# Fitting a minibinder to a bacterial nuclease

The surface that the binder covers on this bacterial nuclease spans several strands, their connecting loops and neighbouring helices. The binder is a helical protein of 67 residues.

Target sequence: MNEKHIEKKLREAVRGMGGIAAKFVSPGWDGVPDRLLLFSGGKAAFVEVKKPGGKLKPLQQKRKRQLEALGFKVYVLDGIEQIGGILDDIQTT

Starting binder: MSEEEKELRKRIKQARAEAKELITKVASIYKKSGKGGDDEEEEKAIEELHKAITELLELRPELEEAS

Modelled complex:
Amino acid sequence: MNEKHIEKKLREAVRGMGGIAAKFVSPGWDGVPDRLLLFSGGKAAFVEVKKPGGKLKPLQQKRKRQLEALGFKVYVLDGIEQIGGILDDIQTT
Amino acid sequence: MSEEEKELRKRIKQARAEAKELITKVASIYKKSGKGGDDEEEEKAIEELHKAITELLELRPELEEAS
């Protein structure tokens, strides 16, 4: 299973809940998470999709901390089994 | 607290409020369109949201340097 397949499963699950899994682009800010999830009620979260066993690079870790300090939730997703828990966590907070 | 720090905190507060409003706007646009075929309004709102979040990323380090 590769990163693209995991990303597709994430997009499908988000869409099934009525949300948007948009690509996030921030020129000049390397290492930001690839995906921005948006739901009704003003709920949002960032997701960095990795191949199985993949880890955040140092710059990605820094970006995650910066976004979390701003009040955004940031998740690392490296397996399709994690998607449900991430989506539940977003909805309950 | 310096006047520079007070100004930066105000700007951050405003940018966070704008980002939250944009998140709500994008979700509302998507819901109205349903299946999302023609998404020009949605794409524009997402671009505005990207800019708002980018501004927040730029402002936080400035506040830390000013404080």

All structures and outcomes here are computed, not measured in an assay. Every change is in the binder, and each mutant is built from and compared with the current lead, the best design so far.

## Along the two binder helices

Q: Rank Ile46→Phe, in helix 2, against the starting design: which is predicted to bind more strongly?

A: The starting design. The mutant trades a branched side chain for an aromatic ring, but neither design has a reliable placement on the target, so contacts cannot explain the difference.

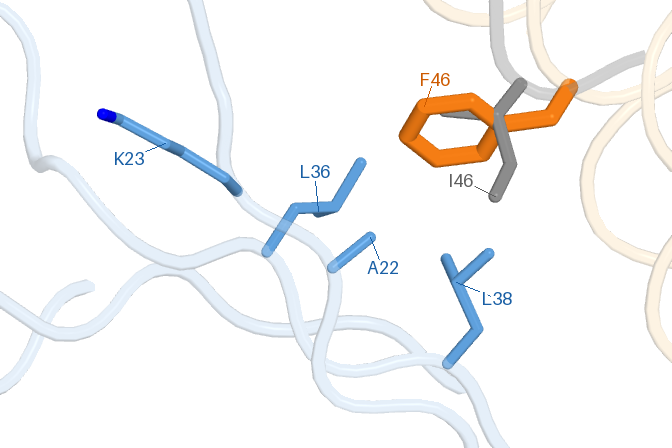
Ile46→Phe near target Ala22, Leu36 and Leu38, with the old side chain gray, the new one orange and target residues blue. Dashes in these pictures mark polar contacts in a single prediction; only those that persist from model to model count as bonds in the text.

Q: What is the predicted binding consequence of Arg16→Ile in helix 1?

A: Decline. A long, positively charged side chain becomes a shorter hydrophobic one, and the binder's position stays uncertain.

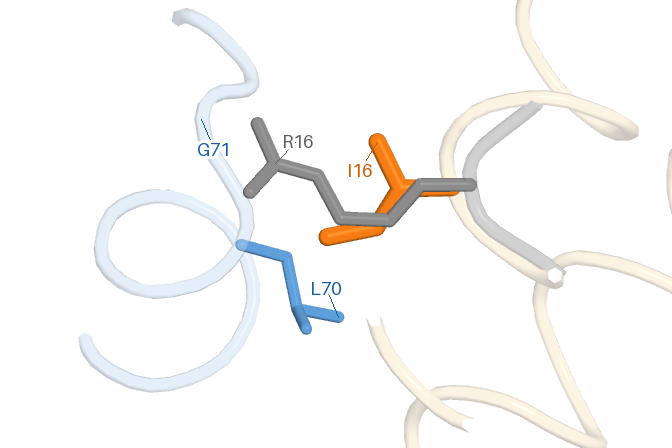
Arg16→Ile beside target Leu70 and Gly71.

Q: Do His50→Asp, Thr54→Asn and Leu57→Tyr together weaken predicted binding?

A: Yes, they do. They add a negative charge, an amide and a phenol ring to helix 2. With no dependable model of the complex, none can be singled out.

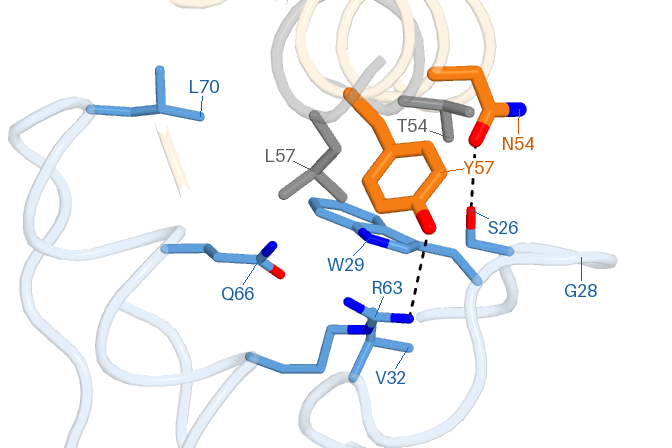
Leu57→Tyr and Thr54→Asn near target Ser26, Trp29 and Gln66.

Q: What would you expect from Ile53→Lys, Glu58→His and Pro61→Phe?

A: Weaker binding, likely. This helix 2 mutant swaps a hydrophobic residue for a charged one and adds aromatic rings further along. How it docks remains unresolved.

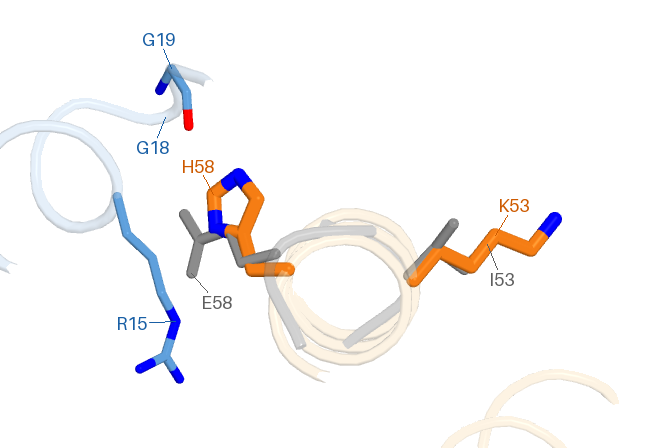
Glu58→His and Ile53→Lys near target Arg15, Gly18 and Gly19, with the old binder laid onto the new pose.

Q: Is Lys35→Arg with Leu49→Asp and Thr54→Val an upgrade?

A: No, a predicted downgrade. The loop keeps its charge at position 35, while helix 2 gains an acid and loses a hydroxyl. There are no trustworthy contacts to show which matters.

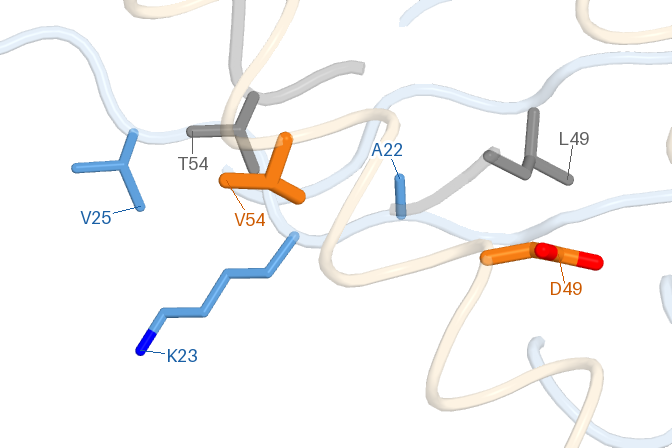
Leu49→Asp and Thr54→Val near target Ala22, Lys23 and Val25, with the old binder laid onto the new pose.

Q: Which ranks higher, the current lead or a mutant with Arg16→Val, Ile23→Glu and Leu57→Tyr?

A: The current lead, still the starting design, is predicted to bind more strongly. Helix 1 becomes more acidic and helix 2 gains a ring, but the placement is again too doubtful to interpret.

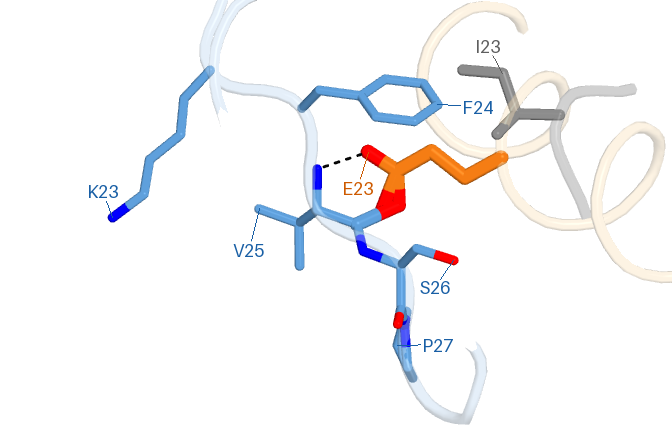
Ile23→Glu near target Lys23, Phe24 and Val25, with the old binder laid onto the new pose.

## Around target Ile20 and Leu38

Q: What does Ala27→Met in helix 1 mean for predicted binding?

A: Improvement, and a large one. The binder now takes a well-defined position, with Met27 lying against target Ile20, Leu38 and Phe39. Methionine's long, flexible, nonpolar side chain probably fills a hydrophobic patch that alanine's methyl group cannot. This mutant becomes the current lead.

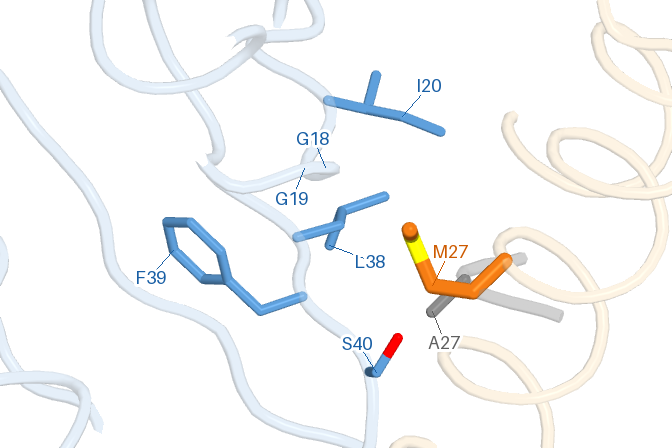
Ala27→Met beside target Ile20, Leu38 and Phe39.

Q: Does Glu42→Leu in helix 2 weaken predicted binding?

A: No, binding looks about the same. Glu42 only grazes target Ile20, and leucine finds no lasting partner, suggesting a peripheral position. Binder Glu64 gains a salt bridge to target Arg65, without evident benefit. The change is not kept.

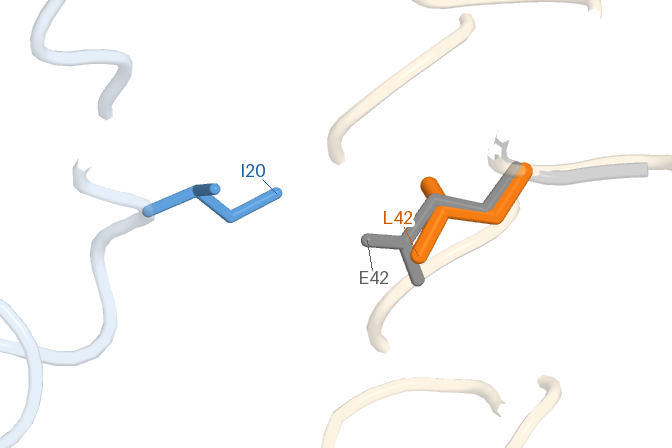
Glu42→Leu near target Ile20.

Q: What would you expect from Arg16→Pro, Ile23→Thr and Ile53→Val?

A: Much weaker binding, probably. Arg16 hydrogen-bonds to the backbone of target Leu70 and rests against Gly71. Proline only brushes them and may also distort helix 1. Thr23 keeps isoleucine's target partners, Leu38, Gly42 and Ala44, but is smaller and more polar. Val53 retains target Phe24 and Phe46 but loses Phe72, which binder Ala19 now contacts. Any of these changes could contribute.

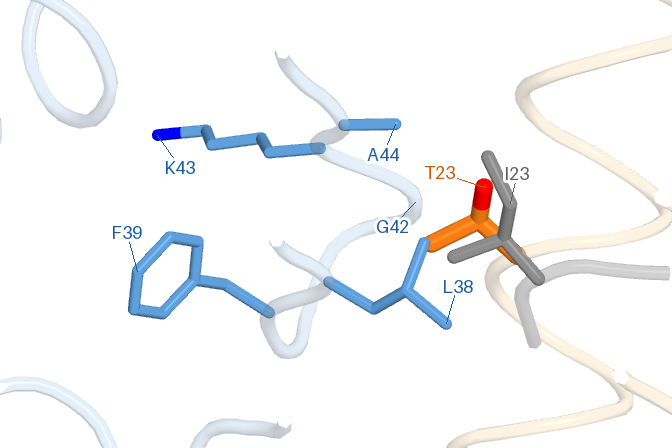
Ile23→Thr beside target Leu38, Gly42 and Ala44.

Q: Is Met27→Leu an upgrade?

A: No, a predicted downgrade. Leucine keeps target Ile20, Leu38 and Phe39 and adds Gly19, while binder Ile53 picks up target Leu36. These contacts do not explain the decline. Perhaps the unbranched methionine fits the patch more comfortably.

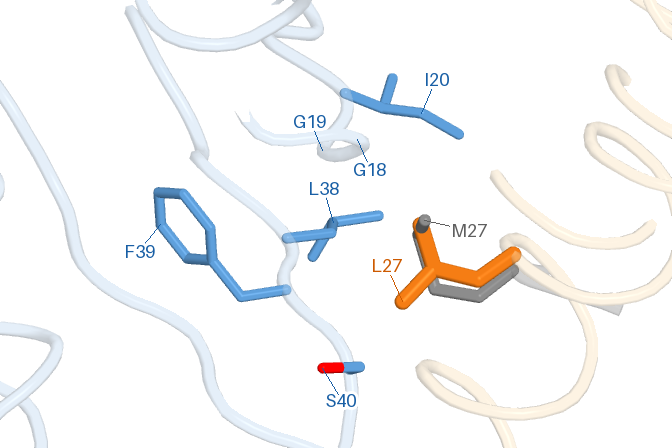
Met27→Leu beside target Gly19, Ile20, Leu38 and Phe39.

Q: Rank Ile12→Arg with Met27→Gln and Ile53→Leu against the current lead: which is predicted to bind more strongly?

A: The current lead, by far. The mutant no longer docks in a reliable position. In the current lead, Ile12 skims target Leu70, Met27 covers its hydrophobic patch, and Ile53 meets target Phe24, Phe46 and Phe72. Glutamine's polar amide is a plausible mismatch at position 27, but its effect is not isolated.

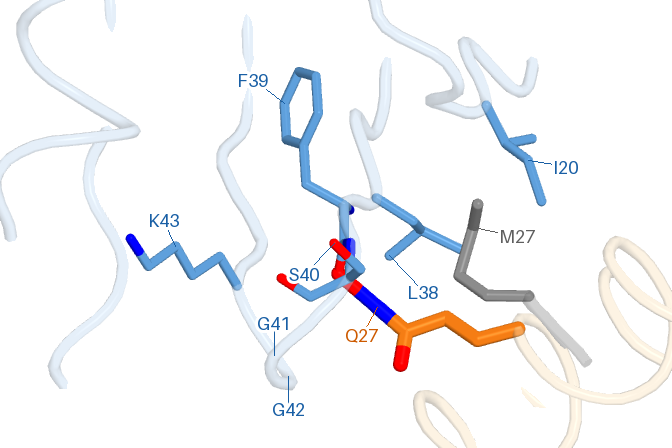
Met27→Gln near target Ile20, Leu38 and Phe39.

## Target Gln66 and the edges of the interface

Q: What is the predicted consequence of Arg60→Gln in helix 2?

A: Improvement, by a wide margin. Arginine scarcely reaches target Gln66, whereas glutamine hydrogen-bonds to it and nestles against both Gln66 and Leu70. Binder Arg16 also gains a hydrogen bond to the backbone of target Gly71. A shorter, neutral amide probably suits this helix, which already carries positive charges nearby. The mutant becomes the current lead.

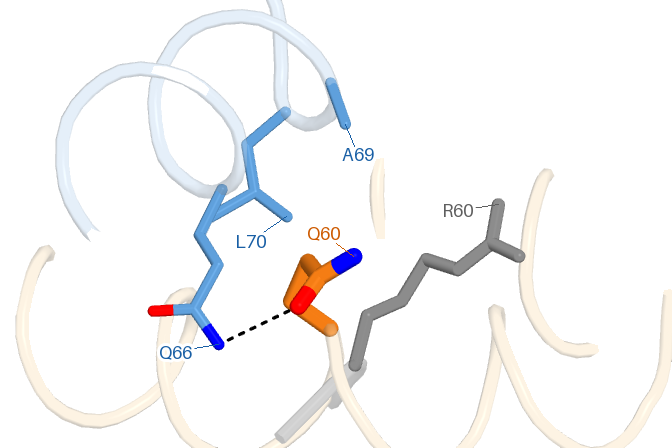
Arg60→Gln beside target Gln66, Ala69 and Leu70.

Q: Do Thr24→His, Lys31→Ile and Ile46→Met together weaken predicted binding?

A: No, binding looks essentially unaffected. His24 lies against target Gly41 and Gly42, where threonine only grazes Gly42. Position 31 stays marginal to target Ser40. Met46 turns a light touch on target Ala22 into packing with Ala22 and Leu38.

However, binder His50 loses its hydrogen bond to the backbone of target Lys23 and its packing with Val25, and binder Ile53 loses target Phe72. Gains and losses may cancel. The changes are not kept.

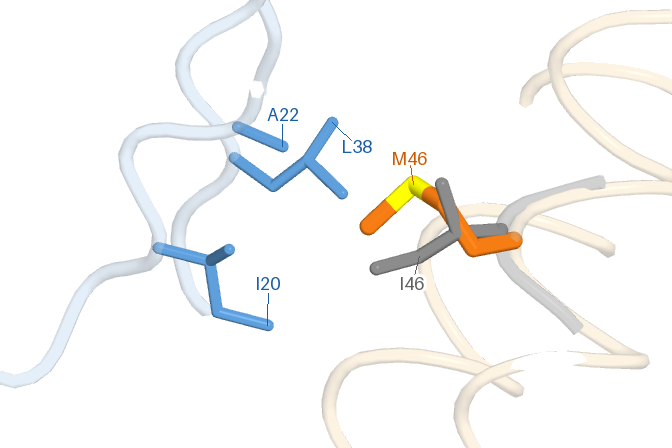
Ile46→Met near target Ile20, Ala22 and Leu38.

Q: What would you expect from Glu48→Ala in helix 2?

A: Roughly unchanged binding. Neither side chain has a persistent target contact, so this charge probably contributes little to the interface. The current lead stays.

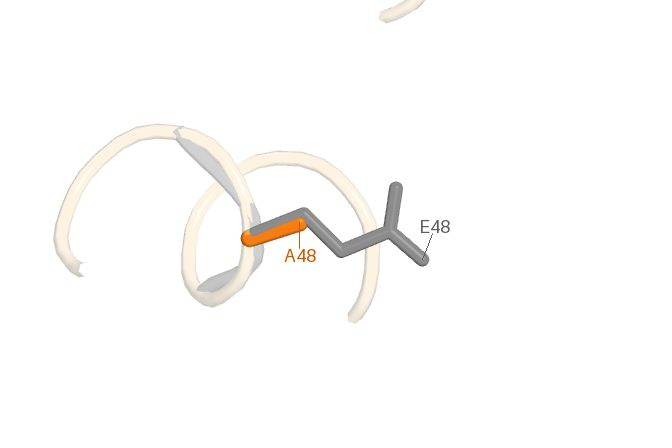
Glu48→Ala, with no target residue close enough to be drawn.

Q: Is Tyr30→His in helix 1 an upgrade?

A: No, more of a predicted sidegrade. Both rings rest on target Ile20, so the smaller one seems sufficient. Tyr30 stays.

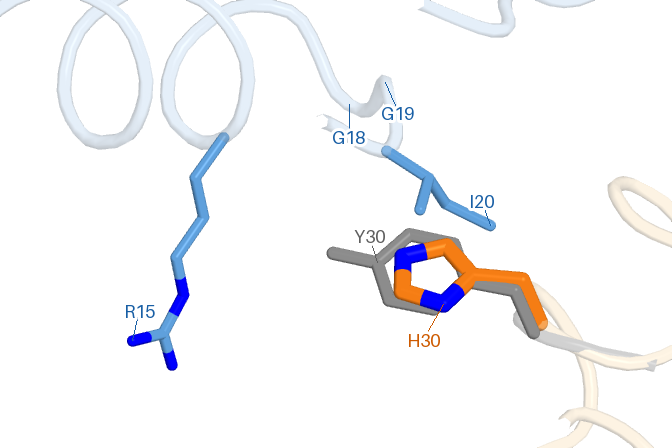
Tyr30→His near target Arg15, Gly19 and Ile20.

Q: Which ranks higher, the current lead or a mutant with Ile23→Val, Lys31→Arg and Gln60→Arg?

A: The current lead is predicted to bind far more strongly. The shorter Val23 keeps target Leu38 and Gly42 but loses Ala44. Arg31 gains a hydrogen bond to target Ser40. Arg60 still meets target Leu70 but gives up Gln66, and binder Arg16 loses its Gly71 hydrogen bond and Phe72 packing. Undoing the earlier glutamine change probably explains much of the drop, though valine may add to it.

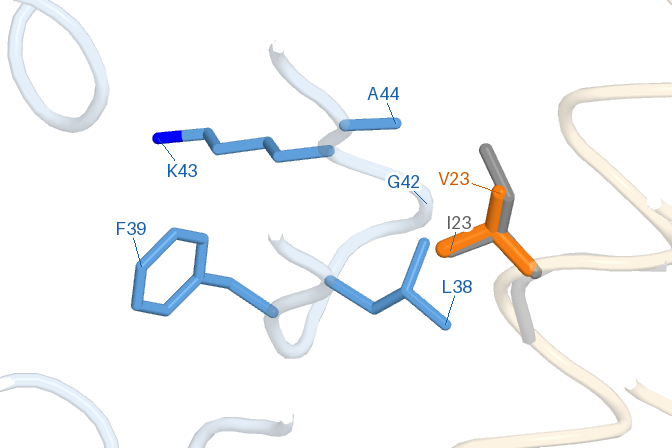
Ile23→Val beside target Leu38, Gly42 and Ala44.

Q: What is the predicted consequence of Thr24→His, Glu40→Pro and Pro61→Gln?

A: Improvement. His24 again covers target Gly41 and Gly42, while position 40 has no stable target contact before or after. Gln61 keeps proline's packing with target Trp29 and adds a hydrogen bond to Gln66, which proline's side chain cannot make. Nearby, binder Glu64 gains a salt bridge to target Arg65 and a hydrogen bond to Gln66.

Binder Arg16 now packs against target Leu70, replacing binder Ile12 there, but loses its Gly71 hydrogen bond and Phe72 contact. The richer polar network is a plausible cause of the gain, though no change is isolated. All three are carried forward.

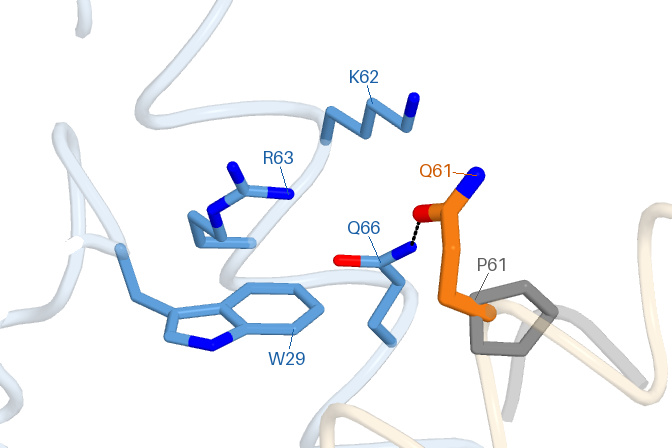
Pro61→Gln near target Trp29, Arg63 and Gln66.

## The whole interface

This last mutant is the best design overall, with a confidently modelled interface and predicted binding far stronger than the start. It carries Thr24→His, Ala27→Met, Glu40→Pro, Arg60→Gln and Pro61→Gln.

Final binder: MSEEEKELRKRIKQARAEAKELIHKVMSIYKKSGKGGDDPEEEKAIEELHKAITELLELQQELEEAS

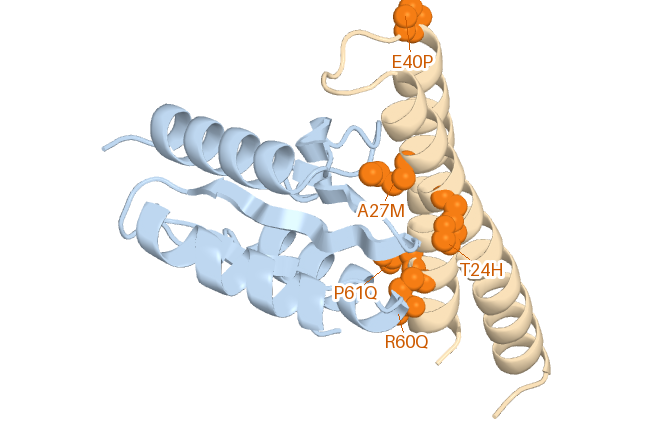
The final complex, with the target pale blue, the binder pale orange and side chains that differ from the start as orange spheres.

The predictions favor a hydrophobic centre with polar contacts around it. The clearest preferences are methionine at binder position 27, against target Ile20, Leu38 and Phe39, and glutamine at 60, against target Gln66 and Leu70.

In the final model, binder Ile23, Val26, Leu49, Ile53 and Leu56 cover a nonpolar surface that includes target Phe24, Leu36, Leu38, Phe46 and Phe72, while binder Leu57 meets target Trp29 and Leu67. Binder Arg16 and His50 hydrogen-bond to the target backbone, and Thr54 to target Ser26. Binder Gln61 and Glu64 join the polar cluster at target Arg65 and Gln66. These roles rest mainly on modelled contacts.

The predictions disfavor alanine or leucine at binder position 27 and arginine at 60. Smaller or polar residues at 23 and 53, proline at 16 and glutamine at 27 also look risky, though each is seen only alongside other changes. Positions 30, 42 and 48 appear tolerant, with no predicted gain from the changes tried.